# Antibody Fv swaps against an RNA polymerase alpha subunit C-terminal domain-containing protein

An arginine at the end of a helix is the landmark of this site on the target, an RNA polymerase alpha subunit C-terminal domain-containing protein. The binder is an antibody Fv. All structures here are modeled, and the effects on binding are estimates that no experiment has tested.

Target: MTTSSKNKRTCSQGHTYYKSSDCPTCPICEQDLKPENGFLSLLSAPARRALENHGITTLQELSNYSEKDILKFHGMGPASLPKLRTALEARGLSFKE

Starting Fv: VH: QVQLQESGPGLVKPSETLSLTCTVSGFIVSKNVWHWVRQAPGKGLEWLGVIYKDGETEYNTPFTSRLTISVDTSKNQFSLKLSSVTAADTAVYYCARSKNLYFDHWGQGTLVTVSS VL: EIVLTQSPDFQSVTPKEKVTITCRASQSIRNNLHWYQQKPDQSPKLLIKHANKLESGIPSRFSGSGSGTDFTLTINSLEAEDAATYYCQQGYTLPVTFGQGTKLEIK

Folding the sequences together gives this model.
Amino acid sequence: MTTSSKNKRTCSQGHTYYKSSDCPTCPICEQDLKPENGFLSLLSAPARRALENHGITTLQELSNYSEKDILKFHGMGPASLPKLRTALEARGLSFKE
Amino acid sequence: QVQLQESGPGLVKPSETLSLTCTVSGFIVSKNVWHWVRQAPGKGLEWLGVIYKDGETEYNTPFTSRLTISVDTSKNQFSLKLSSVTAADTAVYYCARSKNLYFDHWGQGTLVTVSS
Amino acid sequence: EIVLTQSPDFQSVTPKEKVTITCRASQSIRNNLHWYQQKPDQSPKLLIKHANKLESGIPSRFSGSGSGTDFTLTINSLEAEDAATYYCQQGYTLPVTFGQGTKLEIK
Repeated sequence: MTTSSKNKRTCSQGHTYYKSSDCPTCPICEQDLKPENGFLSLLSAPARRALENHGITTLQELSNYSEKDILKFHGMGPASLPKLRTALEARGLSFKE
Repeated sequence: QVQLQESGPGLVKPSETLSLTCTVSGFIVSKNVWHWVRQAPGKGLEWLGVIYKDGETEYNTPFTSRLTISVDTSKNQFSLKLSSVTAADTAVYYCARSKNLYFDHWGQGTLVTVSS
Repeated sequence: EIVLTQSPDFQSVTPKEKVTITCRASQSIRNNLHWYQQKPDQSPKLLIKHANKLESGIPSRFSGSGSGTDFTLTINSLEAEDAATYYCQQGYTLPVTFGQGTKLEIK
């Protein structure tokens, strides 16, 4: 077993992680802002959870659904659709017809 | 009328950088998603990478250290640079536009030969 | 990465016959399977998108079917101009991958 001098830290989003430096950056939050997953941060927590609960964590996966399908998800409201359309269009994707 | 046209040197020496440009007409380059795909003589198609509307790129794993794709909005062009080439990089190179990650427009292709 | 396996690699076919080409994905790609035709010394040309949607300008003798892992391209009455290499391509995830190709020749 290898012991580390790293300290457990909790970020403002509730993530826990280990860090041996003074850097304030949460690695979990940094991952959430990656281009393929960053669109989830544009949504309210209920809307983000709705997509995650249906296994939708990338824009490519989102593009397999119609807008009508998305609106049926618990926690998903129509206010999220413009944000999702914009994110899809930036990648050359669109909702399913 | 849409046209994609690859241009650049057809012969590149080993260890040098392969540099190609795709000139786009009929589409605005900054409003579309662009790819490079190559095909070695007698072989199948190999995807190299993509540049998105916001200028972000994704590269196929074998090429991550050697490949750069970029856009020049003033010329309505996008480009490929592949460094440290070998004979294995000899291929026809295609530029292409994607929509929903299928390729609906292709350039005519340009053969690049890597040889001394 | 998702591997696409086409069958057959090569087929010699009489005009007016029905031709079937298959593509199998190493994992489910839902309907994100696209078909291209490539004639000698030409760029690929999109035939079918999303497994079964015929691209504008493509003759109706071409059709596609399947979902998940097993996909089929059908040419219902082969014409001489259909001699080409055919590729399937998945657009489900990066990296984009292609099948190895199926070469059709006319007897």

Numbering runs sequentially along each chain, not by an antibody scheme. Binder residues carry VH or VL, and the rest are the target's.

At the start, Arg91 lies against VH Tyr52 and forms a salt bridge with VH Asp54. VH Lys53 hydrogen-bonds to the Glu89 backbone, and VH Asn100 to Gly92 and Ser94. VL Arg30 and VL Asn32 meet Asn64.

## VH Tyr52Asp + VL Gly91Arg

Honestly, this mutant looks like a big step backward in the prediction, with no reliable pose. It removes the CDR-H2 ring from Arg91 and adds bulk where the CDR-L3 backbone bonds to Gln60. Either could be responsible.

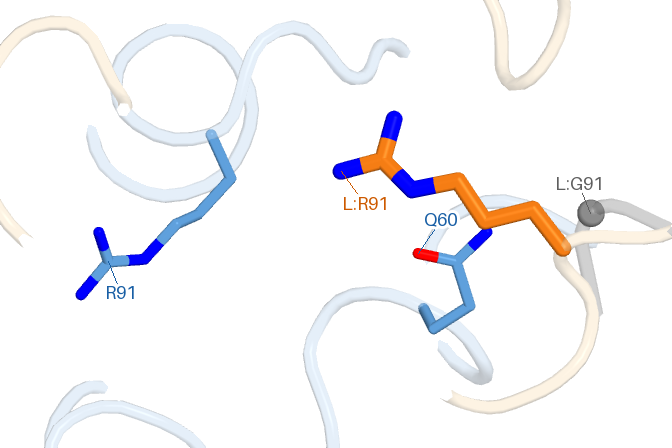
VL Gly91Arg near Gln60 and Arg91, overlaid on the earlier pose, with old side chains gray, new ones orange and target residues blue. Each close-up shows one of several predicted models, with close polar atoms joined by dashes; a bond that most other predictions lack is treated as absent in the text.

## VH Glu56Asp + VH Leu101Phe + VL Asn32Gly + VL Tyr92Arg

These swaps make predicted binding weaker. VH Phe101 packs more fully against Gln60 and Leu93 than leucine does, but VL Gly32 loses the hydrogen bond to Asn64. VH Asp56 leaves Pro35 and merely takes over the Arg91 salt bridge from VH Asp54, while VL Arg92 stays peripheral. The losses apparently outweigh the packing.

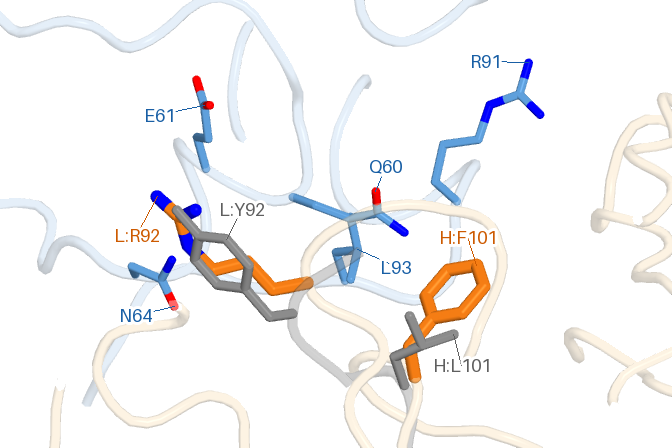
VL Tyr92Arg + VH Leu101Phe with Gln60, Glu61, Asn64 and Leu93.

## VH Val33Trp + VH Tyr52Asp + VH Lys53Leu + VH Glu56Phe

Following these swaps, the Fv is expected to bind far more weakly, and it has no credible placement. The side chains that meet Arg91, Glu89 and Pro35 all change, and tryptophan may crowd the helix end that VH Val33 only grazes.

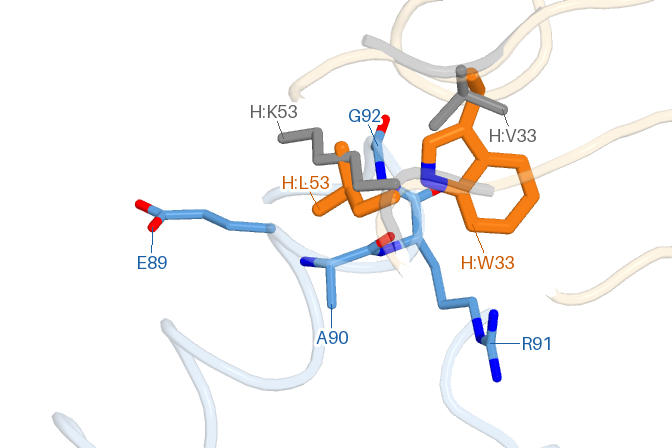
VH Val33Trp + VH Lys53Leu on the earlier pose, beside Glu89 through Gly92.

## VL Asn31Glu + VL Tyr92Glu

In this variant, modeled binding is about as strong as in the incumbent, still the starting Fv. VL Glu31 turns a glancing contact with Lys96 into a salt bridge, and the VL Glu92 backbone bonds to Gln60. VH Glu56 comes off Pro35, however, which may offset the gains. Neither swap is kept.

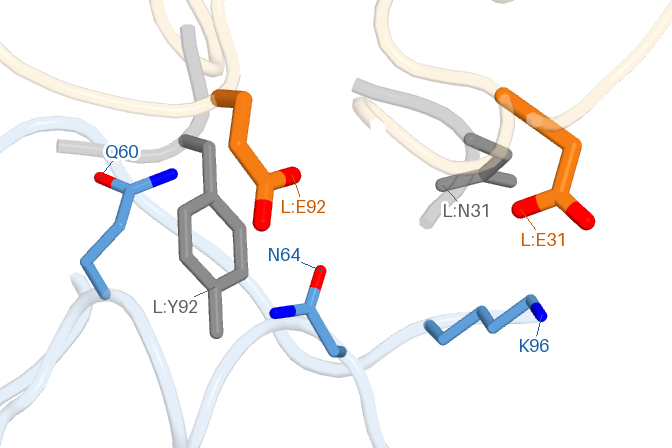
VL Tyr92Glu + VL Asn31Glu with Gln60, Asn64 and Lys96.

## VH Val33Glu + VH Lys53Leu

Checked in silico, this pair looks like a severe downgrade, with no dependable pose. Leucine cannot replace the lysine's hydrogen bond to the Glu89 backbone. The new CDR-H1 carboxylate would also face a helix end, where exposed carbonyls tend to favor positive charge.

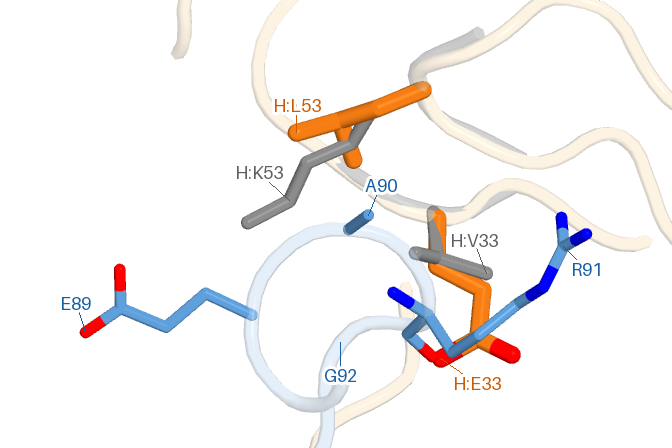
VH Lys53Leu + VH Val33Glu on the earlier pose, beside Glu89 through Gly92.

## VH Val33Glu + VH Leu101Thr

Once these swaps are made, the predicted interaction is badly undermined and the pose is again uncertain. Both original residues make only light contact, VH Leu101 with Gln60 and Leu93. Suspicion falls on VH Val33Glu, shared with the previous candidate, though it is never tested alone.

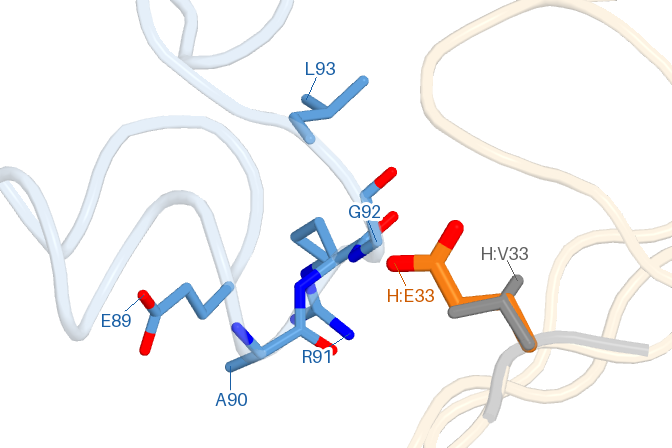
VH Val33Glu on the earlier pose, beside Glu89 through Leu93.

## VH Asp54Glu + VH Glu58Ala + VH Asn100His + VL Tyr92Arg

Frankly, this candidate looks like a major setback in the model, which cannot place it convincingly. Removing the VH Glu58 charge near Glu36 ought to ease repulsion. But the Arg91 salt-bridge partner grows longer, and histidine probably fits poorly where VH Asn100 bonds to the target loop.

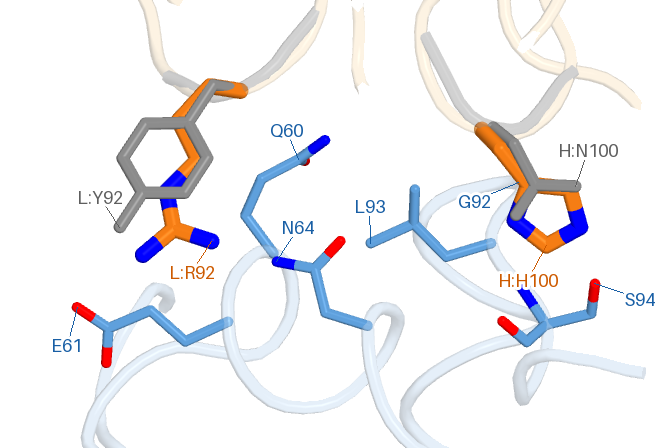
VH Asn100His + VL Tyr92Arg on the earlier pose, with Gln60, Asn64, Gly92 and Ser94.

## VL Arg30Leu

VL Arg30Leu makes no real difference to computed binding. Leucine rests against Asn64 as arginine does, while the pose shifts and VH Glu56 leaves Pro35. The positive charge seems dispensable in this setting, and the incumbent stays.

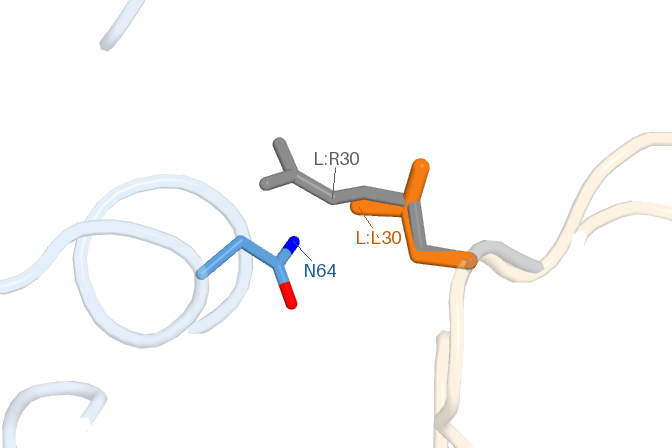
VL Arg30Leu beside Asn64, with the old binder overlaid on the new pose.

## VL Arg30Gly + VL Asn31Asp

Following these CDR-L1 swaps, the Fv is predicted to bind more strongly and becomes the incumbent. VL Asp31 forms a salt bridge with Lys96, while VL Gly30 gives up Asn64. The VL Gly91 bond to Gln60 goes, and VH Glu56 replaces VH Asp54 as the charge partner of Arg91. Pairing with Lys96 plausibly helps, but the earlier glutamate bridge brings no net gain, so the contacts explain this only partly.

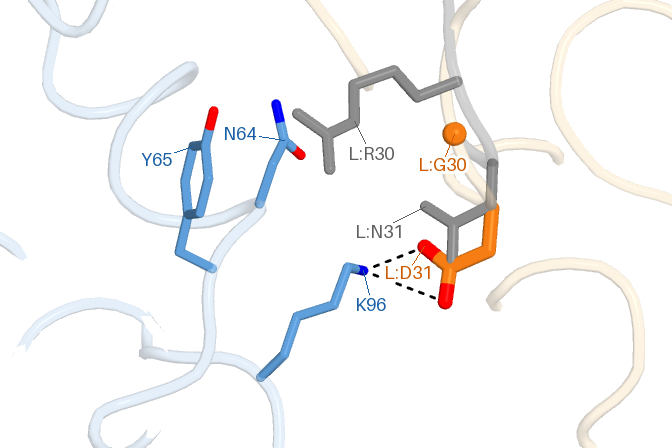
VL Asn31Asp + VL Arg30Gly with Asn64, Tyr65 and Lys96.

## VH Tyr52Gly + VH Glu56Tyr + VL Asp31Asn + VL Tyr92Phe

In this variant, predicted binding is far weaker than in the incumbent, and no trustworthy pose emerges. The acids paired with Arg91 and Lys96 both disappear, along with the VH Tyr52 ring. The damage cannot be assigned to one swap.

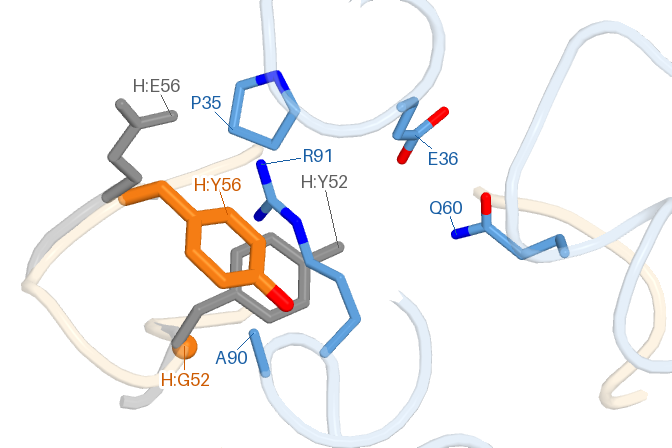
VH Glu56Tyr + VH Tyr52Gly on the earlier pose, with Pro35, Glu36, Gln60 and Arg91.

## VH Leu101Ser + VL Asn32His

Checked in silico, this pair looks like an upgrade, and both swaps carry forward. Where asparagine offers a hydrogen bond to Asn64, VL His32 bonds to that residue's backbone and packs against it and Lys96. VH Ser101 makes only faint contact.

The interface also rearranges. VH Val33 settles on Gly92, and VH Tyr52 reaches Leu93 and hydrogen-bonds to Gln60. In exchange, VH Lys53 leaves Ala90, VH Glu56 loses its salt bridge, and VH Asn100 loses its backbone bond to Gly92. The smaller serine may allow this reseating, though histidine could equally drive it.

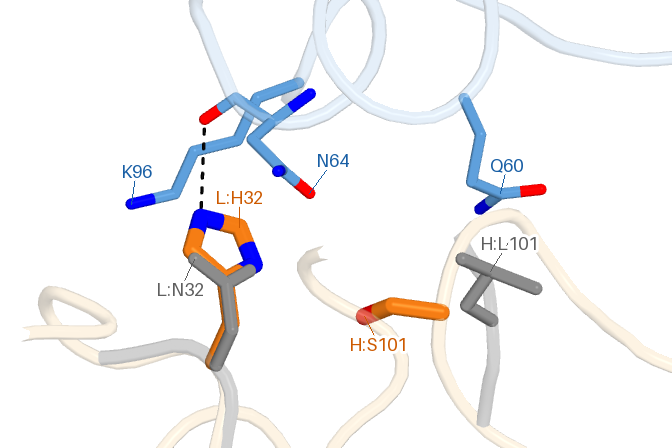
VL Asn32His + VH Leu101Ser with Gln60, Asn64 and Lys96, the old binder overlaid on the new pose.

## VH Ser101Arg + VL Thr93Ile

Once these swaps are made, the modeled interaction is severely weakened. VH Arg101 gains a hydrogen bond to Gln60, but VL Ile93 cannot keep threonine's bond to Glu61. The pose shifts, restoring some older contacts and undoing the recent gains at VH Val33 and VH Tyr52. That fits the idea that bulk at VH 101 obstructs the newer seating.

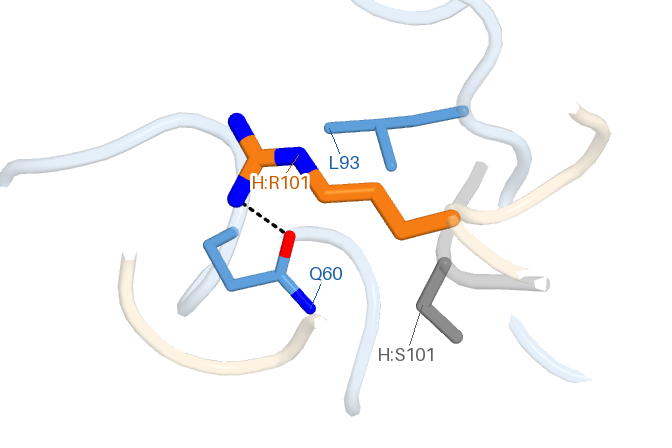
VH Ser101Arg with Gln60 and Leu93, the old binder overlaid on the new pose.

## VH Lys53His + VH Asn100Met

Honestly, this mutant looks like a long step backward, with no convincing modeled pose. In the incumbent, VH Lys53 bonds to the backbones of Glu89 and Arg91, and VH Asn100 to those of Ser63 and Ser94. Histidine lacks lysine's reach and methionine lacks the amide, so both swaps may cost hydrogen bonds.

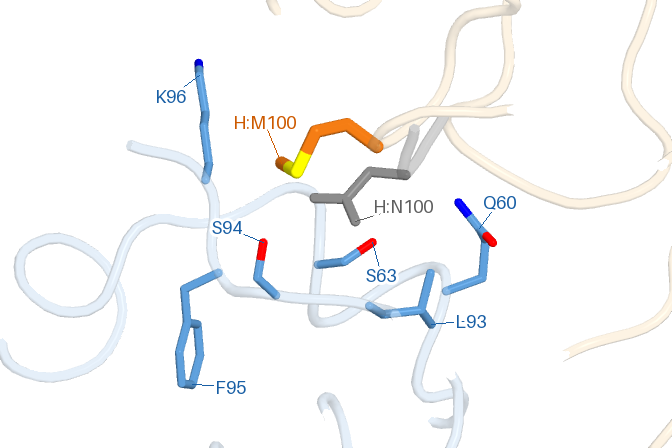
VH Asn100Met with Gln60, Ser63 and Leu93 through Lys96.

## VH Glu56Phe

VH Glu56Phe makes predicted binding stronger and is kept. The ring retains the contacts with Pro35 and Arg91 and adds Glu36. With its salt bridge already gone, glutamate probably offers little beside an acidic target residue, whereas phenylalanine supplies nonpolar surface. The same swap appears in an earlier, badly failing combination, which shows how little a group result says about each member.

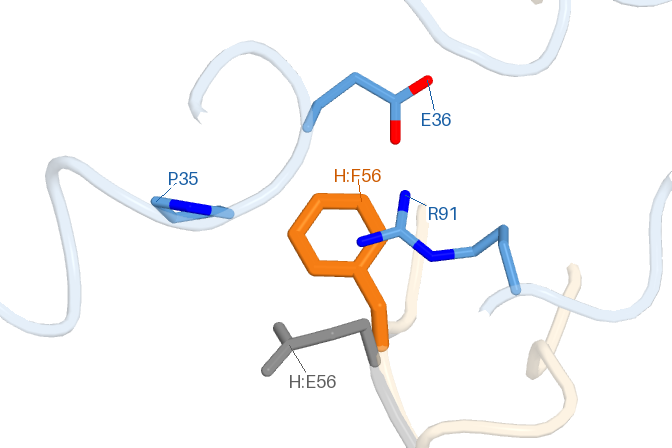
VH Glu56Phe with Pro35, Glu36 and Arg91.

## VH Phe56Leu + VL Gly30Arg + VL Asp31Glu + VL Thr93Arg

Following these swaps, the Fv is expected to bind more strongly, and all are kept. VH Leu56 covers the same residues as phenylalanine, so a ring seems unnecessary, and VL Glu31 preserves the Lys96 bridge. The restored VL Arg30 now lies against Tyr65 and pairs with Asp69. VL Arg93 turns the Glu61 hydrogen bond into a salt bridge and reaches the Gly55 backbone. The new charge pairs are a likely source of the gain, though neither is isolated.

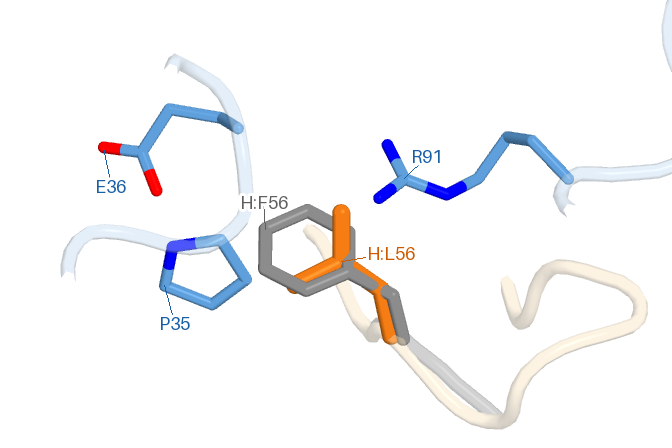
VH Phe56Leu with Pro35, Glu36 and Arg91.

## The resulting Fv and what the target wants

That last candidate is the best overall, with a confidently modeled interface and far better predicted binding than the start. Its net changes are VH Glu56Leu + VH Leu101Ser + VL Asn31Glu + VL Asn32His + VL Thr93Arg.

Final Fv: VH: QVQLQESGPGLVKPSETLSLTCTVSGFIVSKNVWHWVRQAPGKGLEWLGVIYKDGLTEYNTPFTSRLTISVDTSKNQFSLKLSSVTAADTAVYYCARSKNSYFDHWGQGTLVTVSS VL: EIVLTQSPDFQSVTPKEKVTITCRASQSIREHLHWYQQKPDQSPKLLIKHANKLESGIPSRFSGSGSGTDFTLTINSLEAEDAATYYCQQGYRLPVTFGQGTKLEIK

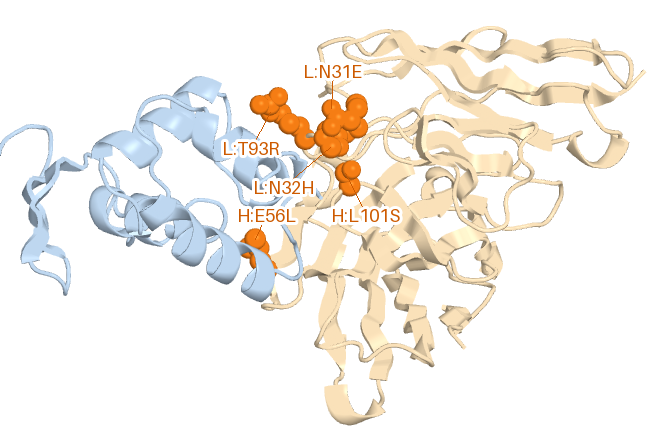
The final complex, with the target pale blue, the binder pale orange and side chains that differ from the start as orange spheres.

The predictions favor surrounding Arg91 with VH Tyr52, an acid at VH 54 and a hydrophobic residue at VH 56, while VH Lys53 and VH Asn100 hydrogen-bond to exposed target backbone. They also lean toward small residues at VH 33 and VH 101. On VL, they favor matched charges, with an acid at VL 31 for Lys96 and arginines at VL 30 and VL 93 for Asp69 and Glu61, plus VL His32 against Asn64.

They argue against charge or bulk at VH 33, a large residue at VH 101, and replacing VH Tyr52, VH Lys53 or VH Asn100, although each of these warnings rests on swaps made in combination.